Client: The target is peptide methionine sulfoxide reductase MsrA, and its site mixes aromatic rings and cysteines with charged groups. How does a binder cover the greasy parts while satisfying the polar ones?

The target sequence: MFSIAYARPLTLCVIAAASLGSASIQAQSNQAQPNQIQPNQTQSNAVATFAGGCFWCMEPPYDRQTGVISTRSGYTGGERENPTYQEIGRGDTGHAQAVEVIFNPEELSYAQLLEIFWYNVDPFAVDQQFCDVGTQYRSAIFYHDDKQRELAEATKAEIEQRFDREVATQIMPASEFWEAEEYHQAYYQKNPLRYRFYRHSCGRDNRLEEVWGEQAGGPTFQ

The starting 94-residue minibinder: MSEEERRRLRRLARRLTDRLRSRFLERFKEMPEVDSPDALKREVERLFERTFEEFLAEVLADPEEARALEFFVEDAERMWEDWIRGLRRAMAEA

In silico complex, binder last:
Amino acid sequence: MFSIAYARPLTLCVIAAASLGSASIQAQSNQAQPNQIQPNQTQSNAVATFAGGCFWCMEPPYDRQTGVISTRSGYTGGERENPTYQEIGRGDTGHAQAVEVIFNPEELSYAQLLEIFWYNVDPFAVDQQFCDVGTQYRSAIFYHDDKQRELAEATKAEIEQRFDREVATQIMPASEFWEAEEYHQAYYQKNPLRYRFYRHSCGRDNRLEEVWGEQAGGPTFQ
Amino acid sequence: MSEEERRRLRRLARRLTDRLRSRFLERFKEMPEVDSPDALKREVERLFERTFEEFLAEVLADPEEARALEFFVEDAERMWEDWIRGLRRAMAEA
């Protein structure tokens, strides 16, 4: 019935992968840590939380912005406590990979953060983003108040009308945010060659251009 | 081979190749250190074999796809090898 031998051609497929890595990075702690945003008594910061697939790729567009105080990568939207990257990777925790953005609303609005979000995701992908398949890679907006919910829903509706298609992105209330392992934080800065290889091989930018055209990747405000 | 059969074969090959890429890149994200080319090679080979076995099981469960399977393997392997070759060029230029 099947008489074709695969073994010889399959062996050739793996040779290229051996040329990828020389970076020595030690194994990191697998335990994500909960984080609570403390009010800043000297300034009025706000919080936004976005899932757009691999959080390595979702940090840079926010880190570029004037008015972003900090970002961190983590896990949210599920019920598993103290999740690790490996646990999330099984796809059964309910968590998504997400970026938490602390920002000054006098310098950068939530509406502007939403514009950045949309132009960095495929709004039609279900339980995946680009090359990354699984519920942990779904797109989602985790709102922290009713104003955020209303703006998120309005922009989702605008996109559905623009494309005449249902948008798969979930809009959910924010919940406990579990900080990801230090290895994953600011990955694009610490490991620029590995980051560029992953991002190119994943095809994220090509797909973003197909969906958004010249808007792909989103603006830099200021 | 008919035009429809060629289109089915290309869709099958793309499905396998996309799944292989996805699974490889996930392992890549989990393997920050590559101390041995042979160890990496073995991991990638194991990943391919397991993915292909699962893919075959899916295809065989669908009678229309099962009829196309005999001729698609070379196309899928060629597409995967081309993707790997492209990656090697991109890395050499960096």
């Amino acid at each position: 019935m099947f008489s074709i031998a695969y073994a010889r051609p399959l062996t050739l497929c793996v040779i290229a992968a051996a040329s990828l890595g020389s970076a020595s990075i030690q194994a990191q702690s697998n335990q994500a840590q909960p984080n609570q945003i403390q009010p800043n008594q000297t300034q009025s910061n706000a919080v936004a939380t976005f899932a757009g697939g691999c959080f390595w790729c979702m940090e840079p567009p926010y880190d570029r912005q004037t008015g972003v105080i900090s970002t961190r990568s983590g896990y949210t939207g599920g019920e598993r406590e103290n999740p690790t990257y490996q646990e999330i990777g099984r796809g059964d925790t309910g968590h998504a990979q997400a970026v938490e953005v602390i920002f000054n609303p006098e310098e950068l609005s939530y509406a502007q953060l939403l514009e950045i979000f949309w132009y960095n995701v495929d709004p039609f992908a279900v339980d995946q983003q680009f090359c990354d398949v699984g519920t942990q890679y779904r797109s989602a907006i985790f709102y922290h108040d009713d104003k955020q919910r209303e703006l998120a829903e309005a922009t989702k509706a605008e996109i559905e009308q623009r494309f005449d298609r249902e948008v798969a992105t979930q809009i959910m209330p924010a919940s406990e945010f579990w900080e990801a392992e230090e290895y994953h934080q600011a990955y694009y800065q610490k490991n620029p060659l590995r980051y560029r290889f992953y991002r190119h091989s994943c095809g994220r930018d090509n797909r973003l251009e197909e969906v958004w055209g010249e808007q792909a990747g989103g603006p830099t405000f200021q | 081979m008919s035009e429809e059969e060629r289109r089915r074969l290309r869709r099958l090959a793309r499905r396998l190749t996309d799944r292989l890429r996805s699974r490889f890149l996930e392992r890549f994200k989990e393997m920050p250190e590559v101390d041995s080319p042979d160890a990496l090679k073995r991991e990638v080979e194991r990943l391919f074999e397991r993915t292909f076995e699962e893919f075959l099981a899916e295809v065989l469960a669908d009678p229309e796809e099962a009829r196309a399977l005999e001729f698609f393997v070379e196309d899928a392997e060629r597409m995967w090898e081309d993707w790997i070759r492209g990656l090697r060029r991109a890395m050499a230029e960096a």

Consultant: All structures and effects here come from comparing computed models, not from measurements. At the start, binder helix 1 lays F24, L25 and F28 around target F197 and Y198, while binder K29 forms a salt bridge with target D132. Helices 2 and 3 mostly meet the target's N-terminal segment.

Client: Does S22Y/P32K raise, lower or preserve binding?

Consultant: It lowers predicted binding. In the baseline, helix 1's S22 hydrogen-bonds to the backbone of target C131, and P32, in the following loop, rests on target Y183. Tyrosine may crowd the first contact and lysine may loosen the loop, but this design has no reliable pose to check.

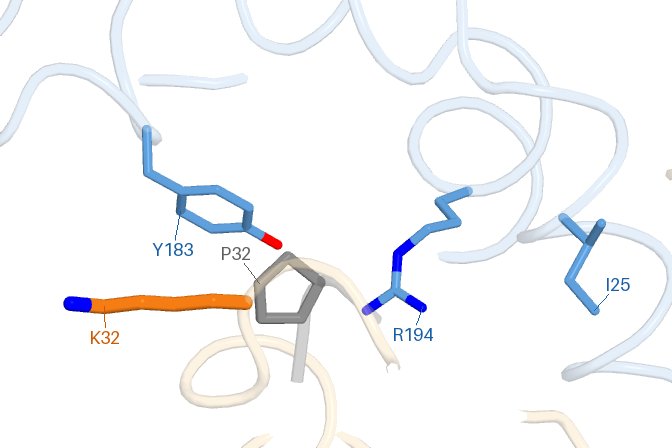
P32K near target I25, Y183 and R194, with the old side chain gray, the new one orange and target residues blue. These views use one predicted model apiece and draw its polar contacts as dashes; the text counts only contacts that most of the models share.

Client: Is G86F a stronger binder than the baseline?

Consultant: No, it is predicted to be weaker. Binder G86, in helix 3, has no steady partner, and the variant cannot be placed confidently. A large ring may not fit this arrangement.

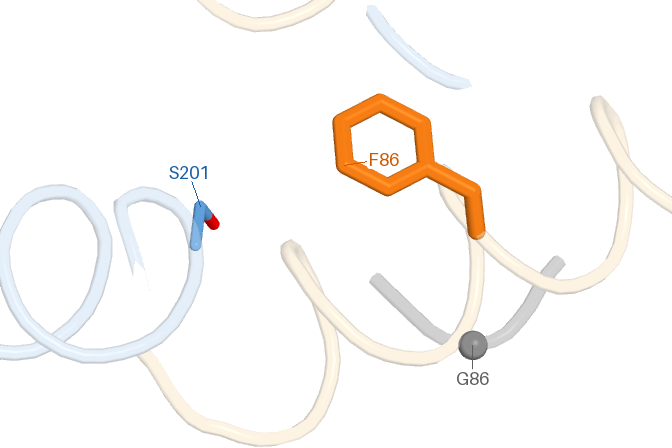
G86F laid onto the earlier pose, near target S201.

Client: Is E45K tolerated without loss of affinity?

Consultant: Yes, predicted affinity is about unchanged. The binder shifts, and this helix 2 position trades target V14 for L10. Both partners are nonpolar, which may explain why reversing the charge matters little.

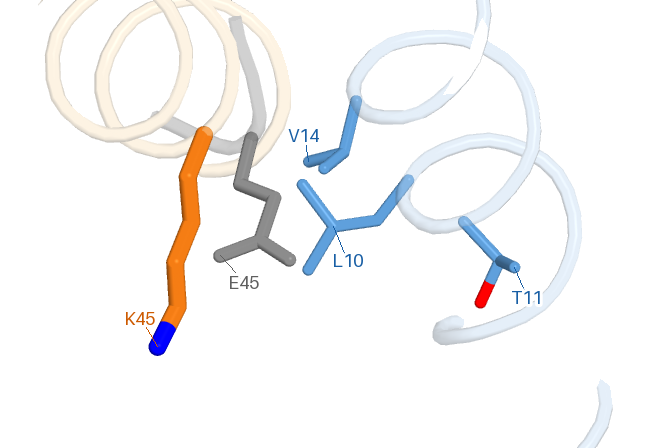
E45K near target L10, T11 and V14.

Client: Your call on R88E: keep, cut or indifferent?

Consultant: Indifferent; modelled binding is flat. Arginine in helix 3 lies against target A16, which glutamate only grazes, while a shift brings binder W80 onto target L10. The starting design remains the baseline.

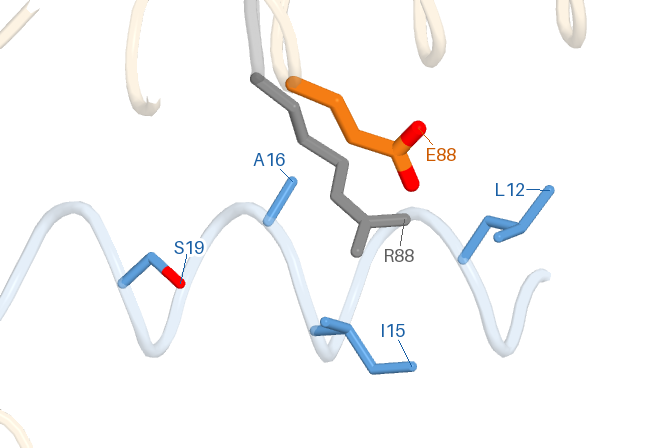
R88E near target L12, I15, A16 and S19.

Client: E26R/E30D: good idea or bad for binding?

Consultant: Bad idea; predicted binding drops. In helix 1, E26 hydrogen-bonds to target Y85 and Y137, and E30 leans on that same Y85. Arginine cannot accept those bonds and aspartate has less reach, but with no dependable pose, either could be responsible.

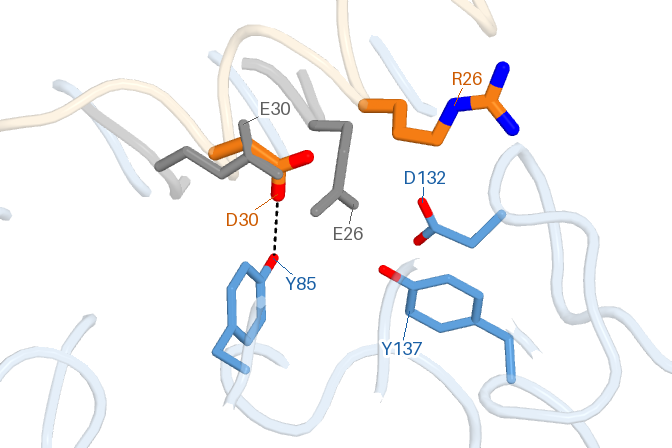
E26R/E30D near target Y85, D132 and Y137.

Client: And M91I: tighter, looser or the same?

Consultant: Far tighter in the prediction, so it becomes the baseline. Methionine in helix 3 touches target S19, L20 and F197; isoleucine sits on target L193 instead. As the pose shifts, binder R21 reaches target C131, binder P37 meets target L193, and the backbone of binder P32 hydrogen-bonds to target R194. Binder V44 leaves target V14. The compact, branched side chain may favor seating against the helix that carries L193.

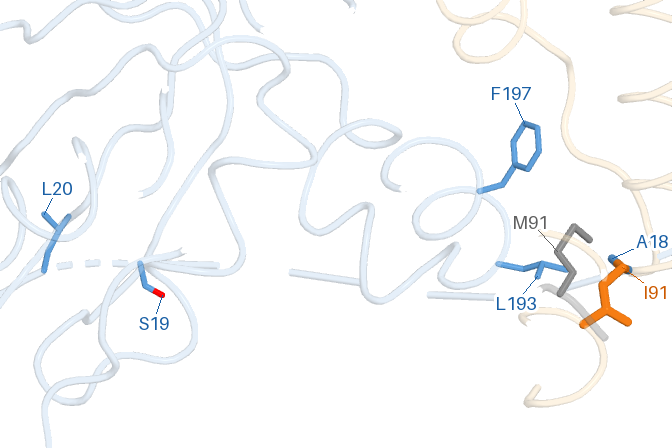
M91I near target S19, L20, L193 and F197.

Client: What does E3P do to binding?

Consultant: It lowers predicted binding sharply. Neither residue, early in helix 1, steadily touches the target, so direct contacts don't explain it. The binder does shift: its R21, P32 and P37 lose the contacts just gained, although its E26 settles against target Y85 and Y137 and its P32 against target Y183.

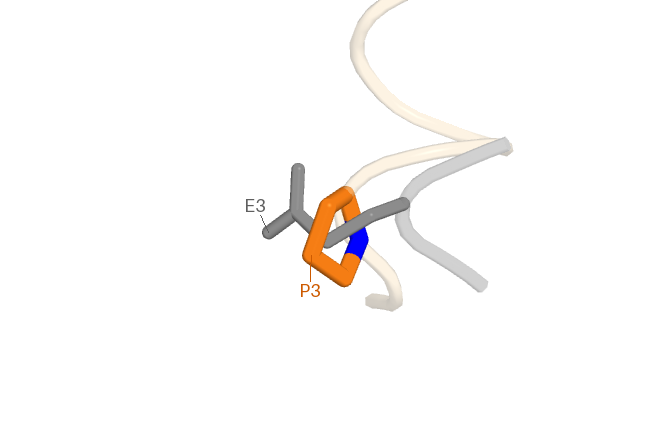
E3P, with no target residue close enough to draw.

Client: Does I91Y bind more strongly than the baseline?

Consultant: No, computed binding is weaker. Isoleucine nestles against target L193, while tyrosine only brushes it in a shifted pose. With methionine also doing worse, shape seems to matter more here than bulk.

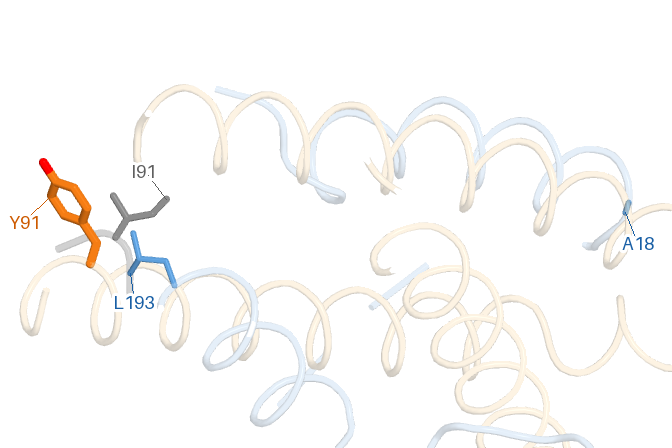
I91Y near target A18 and L193.

Client: Can the binder tolerate L25V/D38G?

Consultant: No, much of the predicted affinity is lost. Helix 1's L25 fits among target C131, Y198, S201 and C202, while helix 2's D38 has no stable contact. No trustworthy pose emerges. Valine may underfill the pocket, or glycine may destabilize its helix.

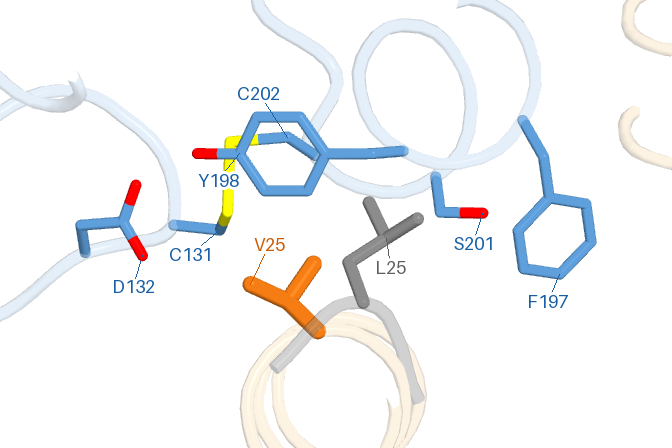
L25V near target C131, Y198, S201 and C202.

Client: Is W80Y one to keep or cut, or is it indifferent?

Consultant: Indifferent; expected binding is flat, so W80 stays. Neither ring holds a steady target contact from this helix 3 position. A shift costs binder W83 its hydrogen bond to the backbone of target S201, and binder A90 its contact with target R196, apparently at little expense.

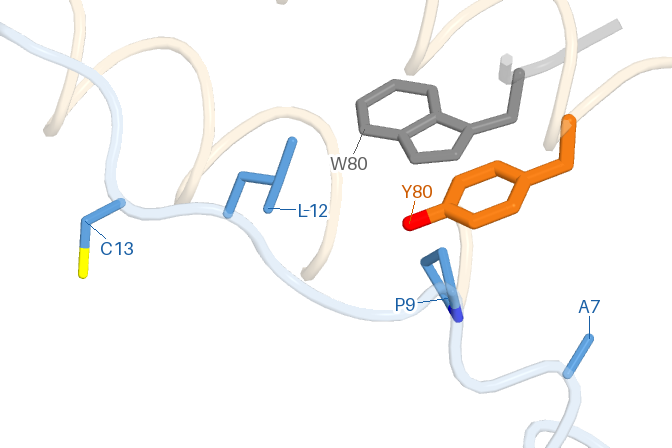
W80Y near target A7, P9, L12 and C13.

Client: Is E49W/L87W a good idea?

Consultant: A bad one; modelled binding drops steeply. Helix 3's L87 lies against target L193 and F197, while helix 2's E49 has no regular partner. Tryptophan may be too large at 87, but the pose is uncertain and the substitutions cannot be separated.

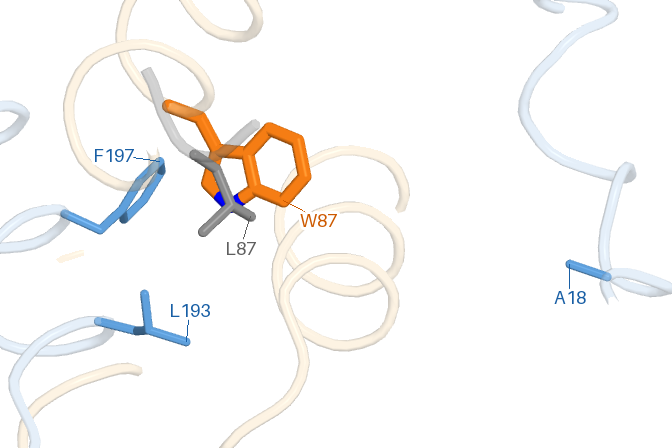
L87W near target A18, L193 and F197.

Client: Your verdict on F28P/E49D?

Consultant: Far looser, by prediction, with no credible pose. Binder F28 contacts target R194, F197 and Y198, and its backbone hydrogen-bonds to that arginine. Proline removes the ring and probably distorts helix 1. Binder E49 has no lasting contact, though its substitution may contribute.

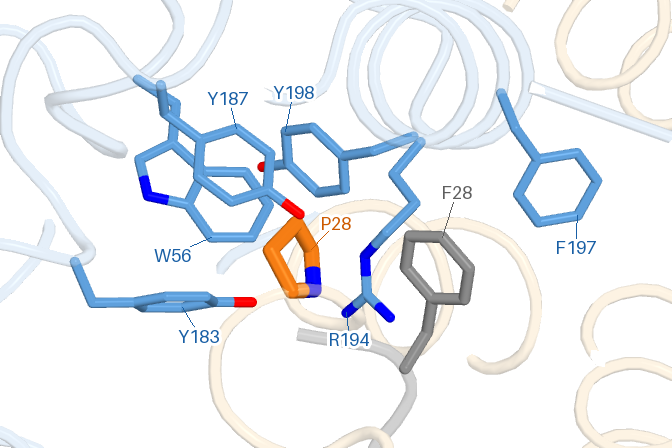
F28P laid onto the earlier pose, near target R194, F197 and Y198.

Client: Does E30R/G86F raise, lower or preserve binding?

Consultant: It raises predicted binding, and both substitutions join M91I in the baseline. Binder E30 only skims target Y85, whereas arginine rests against it. Binder G86 hardly reaches target H200, whereas phenylalanine covers target R196, F197 and H200. The pose shifts, giving up the binder's W83 hydrogen bond and A90 contact. G86F alone hurts the starting design, so the ring may need the seating that comes with I91, or help from R30; neither substitution earns sole credit.

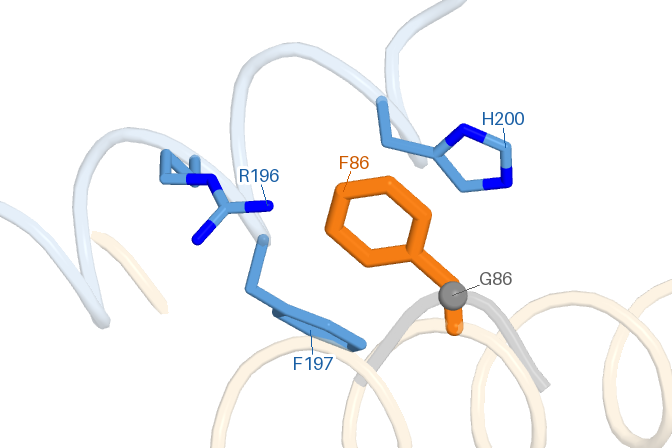
G86F near target R196, F197 and H200.

Client: Is E26P stronger than this baseline?

Consultant: No, it is predicted to be far weaker. Binder E26 lies against target Y137 and hydrogen-bonds to it, despite the like charge of target D132 nearby. Proline cannot make that bond and may kink helix 1, though the design has no reliable placement.

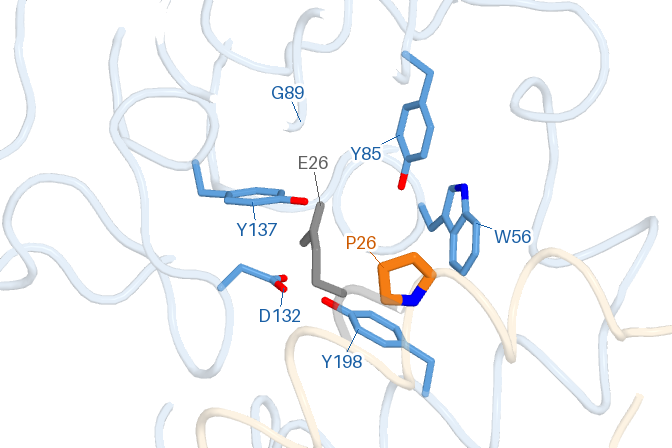
E26P laid onto the earlier pose, near target Y85, D132 and Y137.

Client: Is D82G tolerated?

Consultant: Yes, with computed affinity about unchanged, but it is not carried forward. Aspartate in helix 3 hydrogen-bonds to target H200, which glycine scarcely touches after a shift. That bond may gain little over bonding to water.

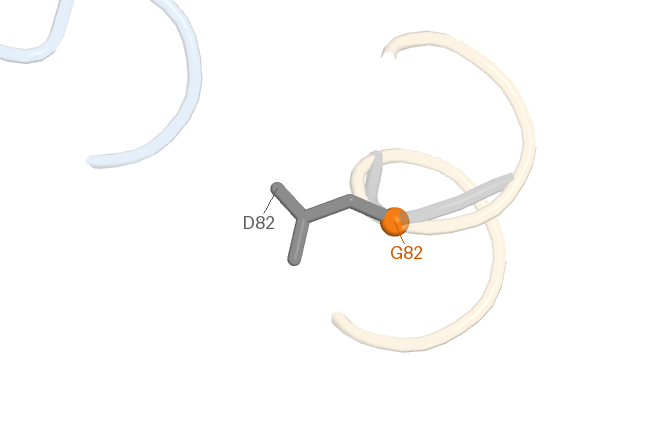
D82G, with the old binder laid onto the new pose and no target residue close enough to draw.

Client: Keep, cut or indifferent on L87I?

Consultant: Indifferent; predicted binding is flat, and leucine stays. The pose shifts, and isoleucine retains target F197 while losing L193. A similarly sized aliphatic side chain seems sufficient.

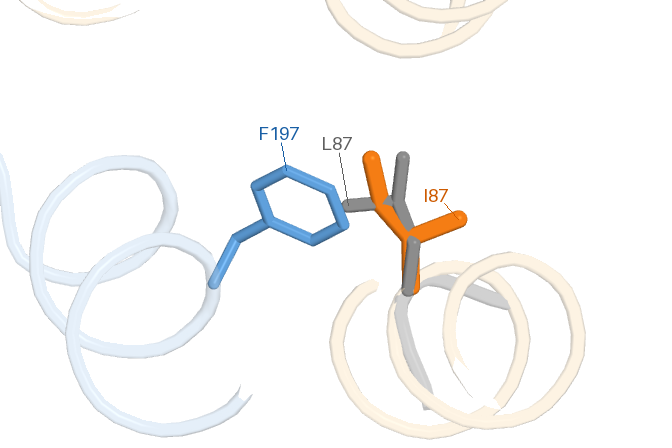
L87I near target F197, with the old binder laid onto the new pose.

Client: R30E/W83M: good idea or bad?

Consultant: Bad idea; expected binding falls a long way. Binder R30 rests on target Y85, and helix 3's W83 on target F197 and S201; the variant has no convincing pose. Earlier baselines dock with E30, which casts suspicion on losing the broad indole ring, but W83M is never tested alone.

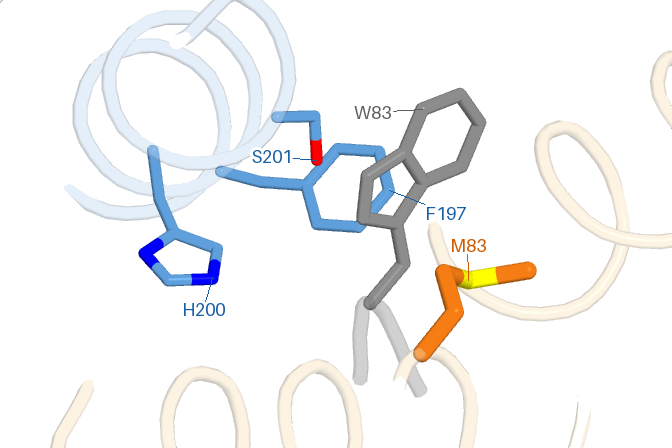
W83M laid onto the earlier pose, near target F197, H200 and S201.

Client: Which design is best overall?

Consultant: E30R/G86F/M91I, which has a confidently modelled interface and is predicted to bind far better than the start.

Its sequence: MSEEERRRLRRLARRLTDRLRSRFLERFKRMPEVDSPDALKREVERLFERTFEEFLAEVLADPEEARALEFFVEDAERMWEDWIRFLRRAIAEA

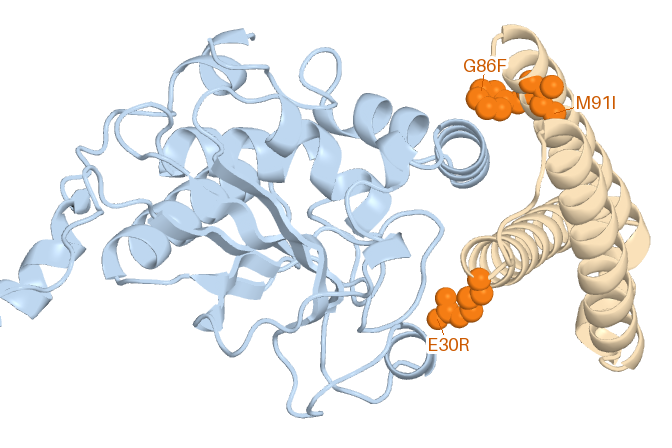
The final complex, with the target pale blue, the binder pale orange and the side chains changed by E30R/G86F/M91I as orange spheres.

Client: So what does this target want from a binder?

Consultant: The predictions favor nonpolar coverage of the target helix from L193 to C202, edged with polar contacts. On binder helix 1, that means leucine at 25 and aromatic rings at 24 and 28, with E26 and K29 hydrogen-bonding to target Y137 and the lysine pairing with target D132. The binder backbone at 28, 31 and 32 holds target R194.

On helix 3, they favor compact, branched isoleucine at 91 against target L193, leucine or isoleucine at 87, and probably tryptophan at 83. With binder I91 present, phenylalanine at 86 helps when paired with arginine at 30. Binder positions 45, 80, 82 and 88 look forgiving for the substitutions tried. The models argue against proline in helix 1, even away from the interface, and against tyrosine at 91. Less certainly, since these come from paired substitutions, they discourage shrinking L25, enlarging L87 or reversing the charge of E26.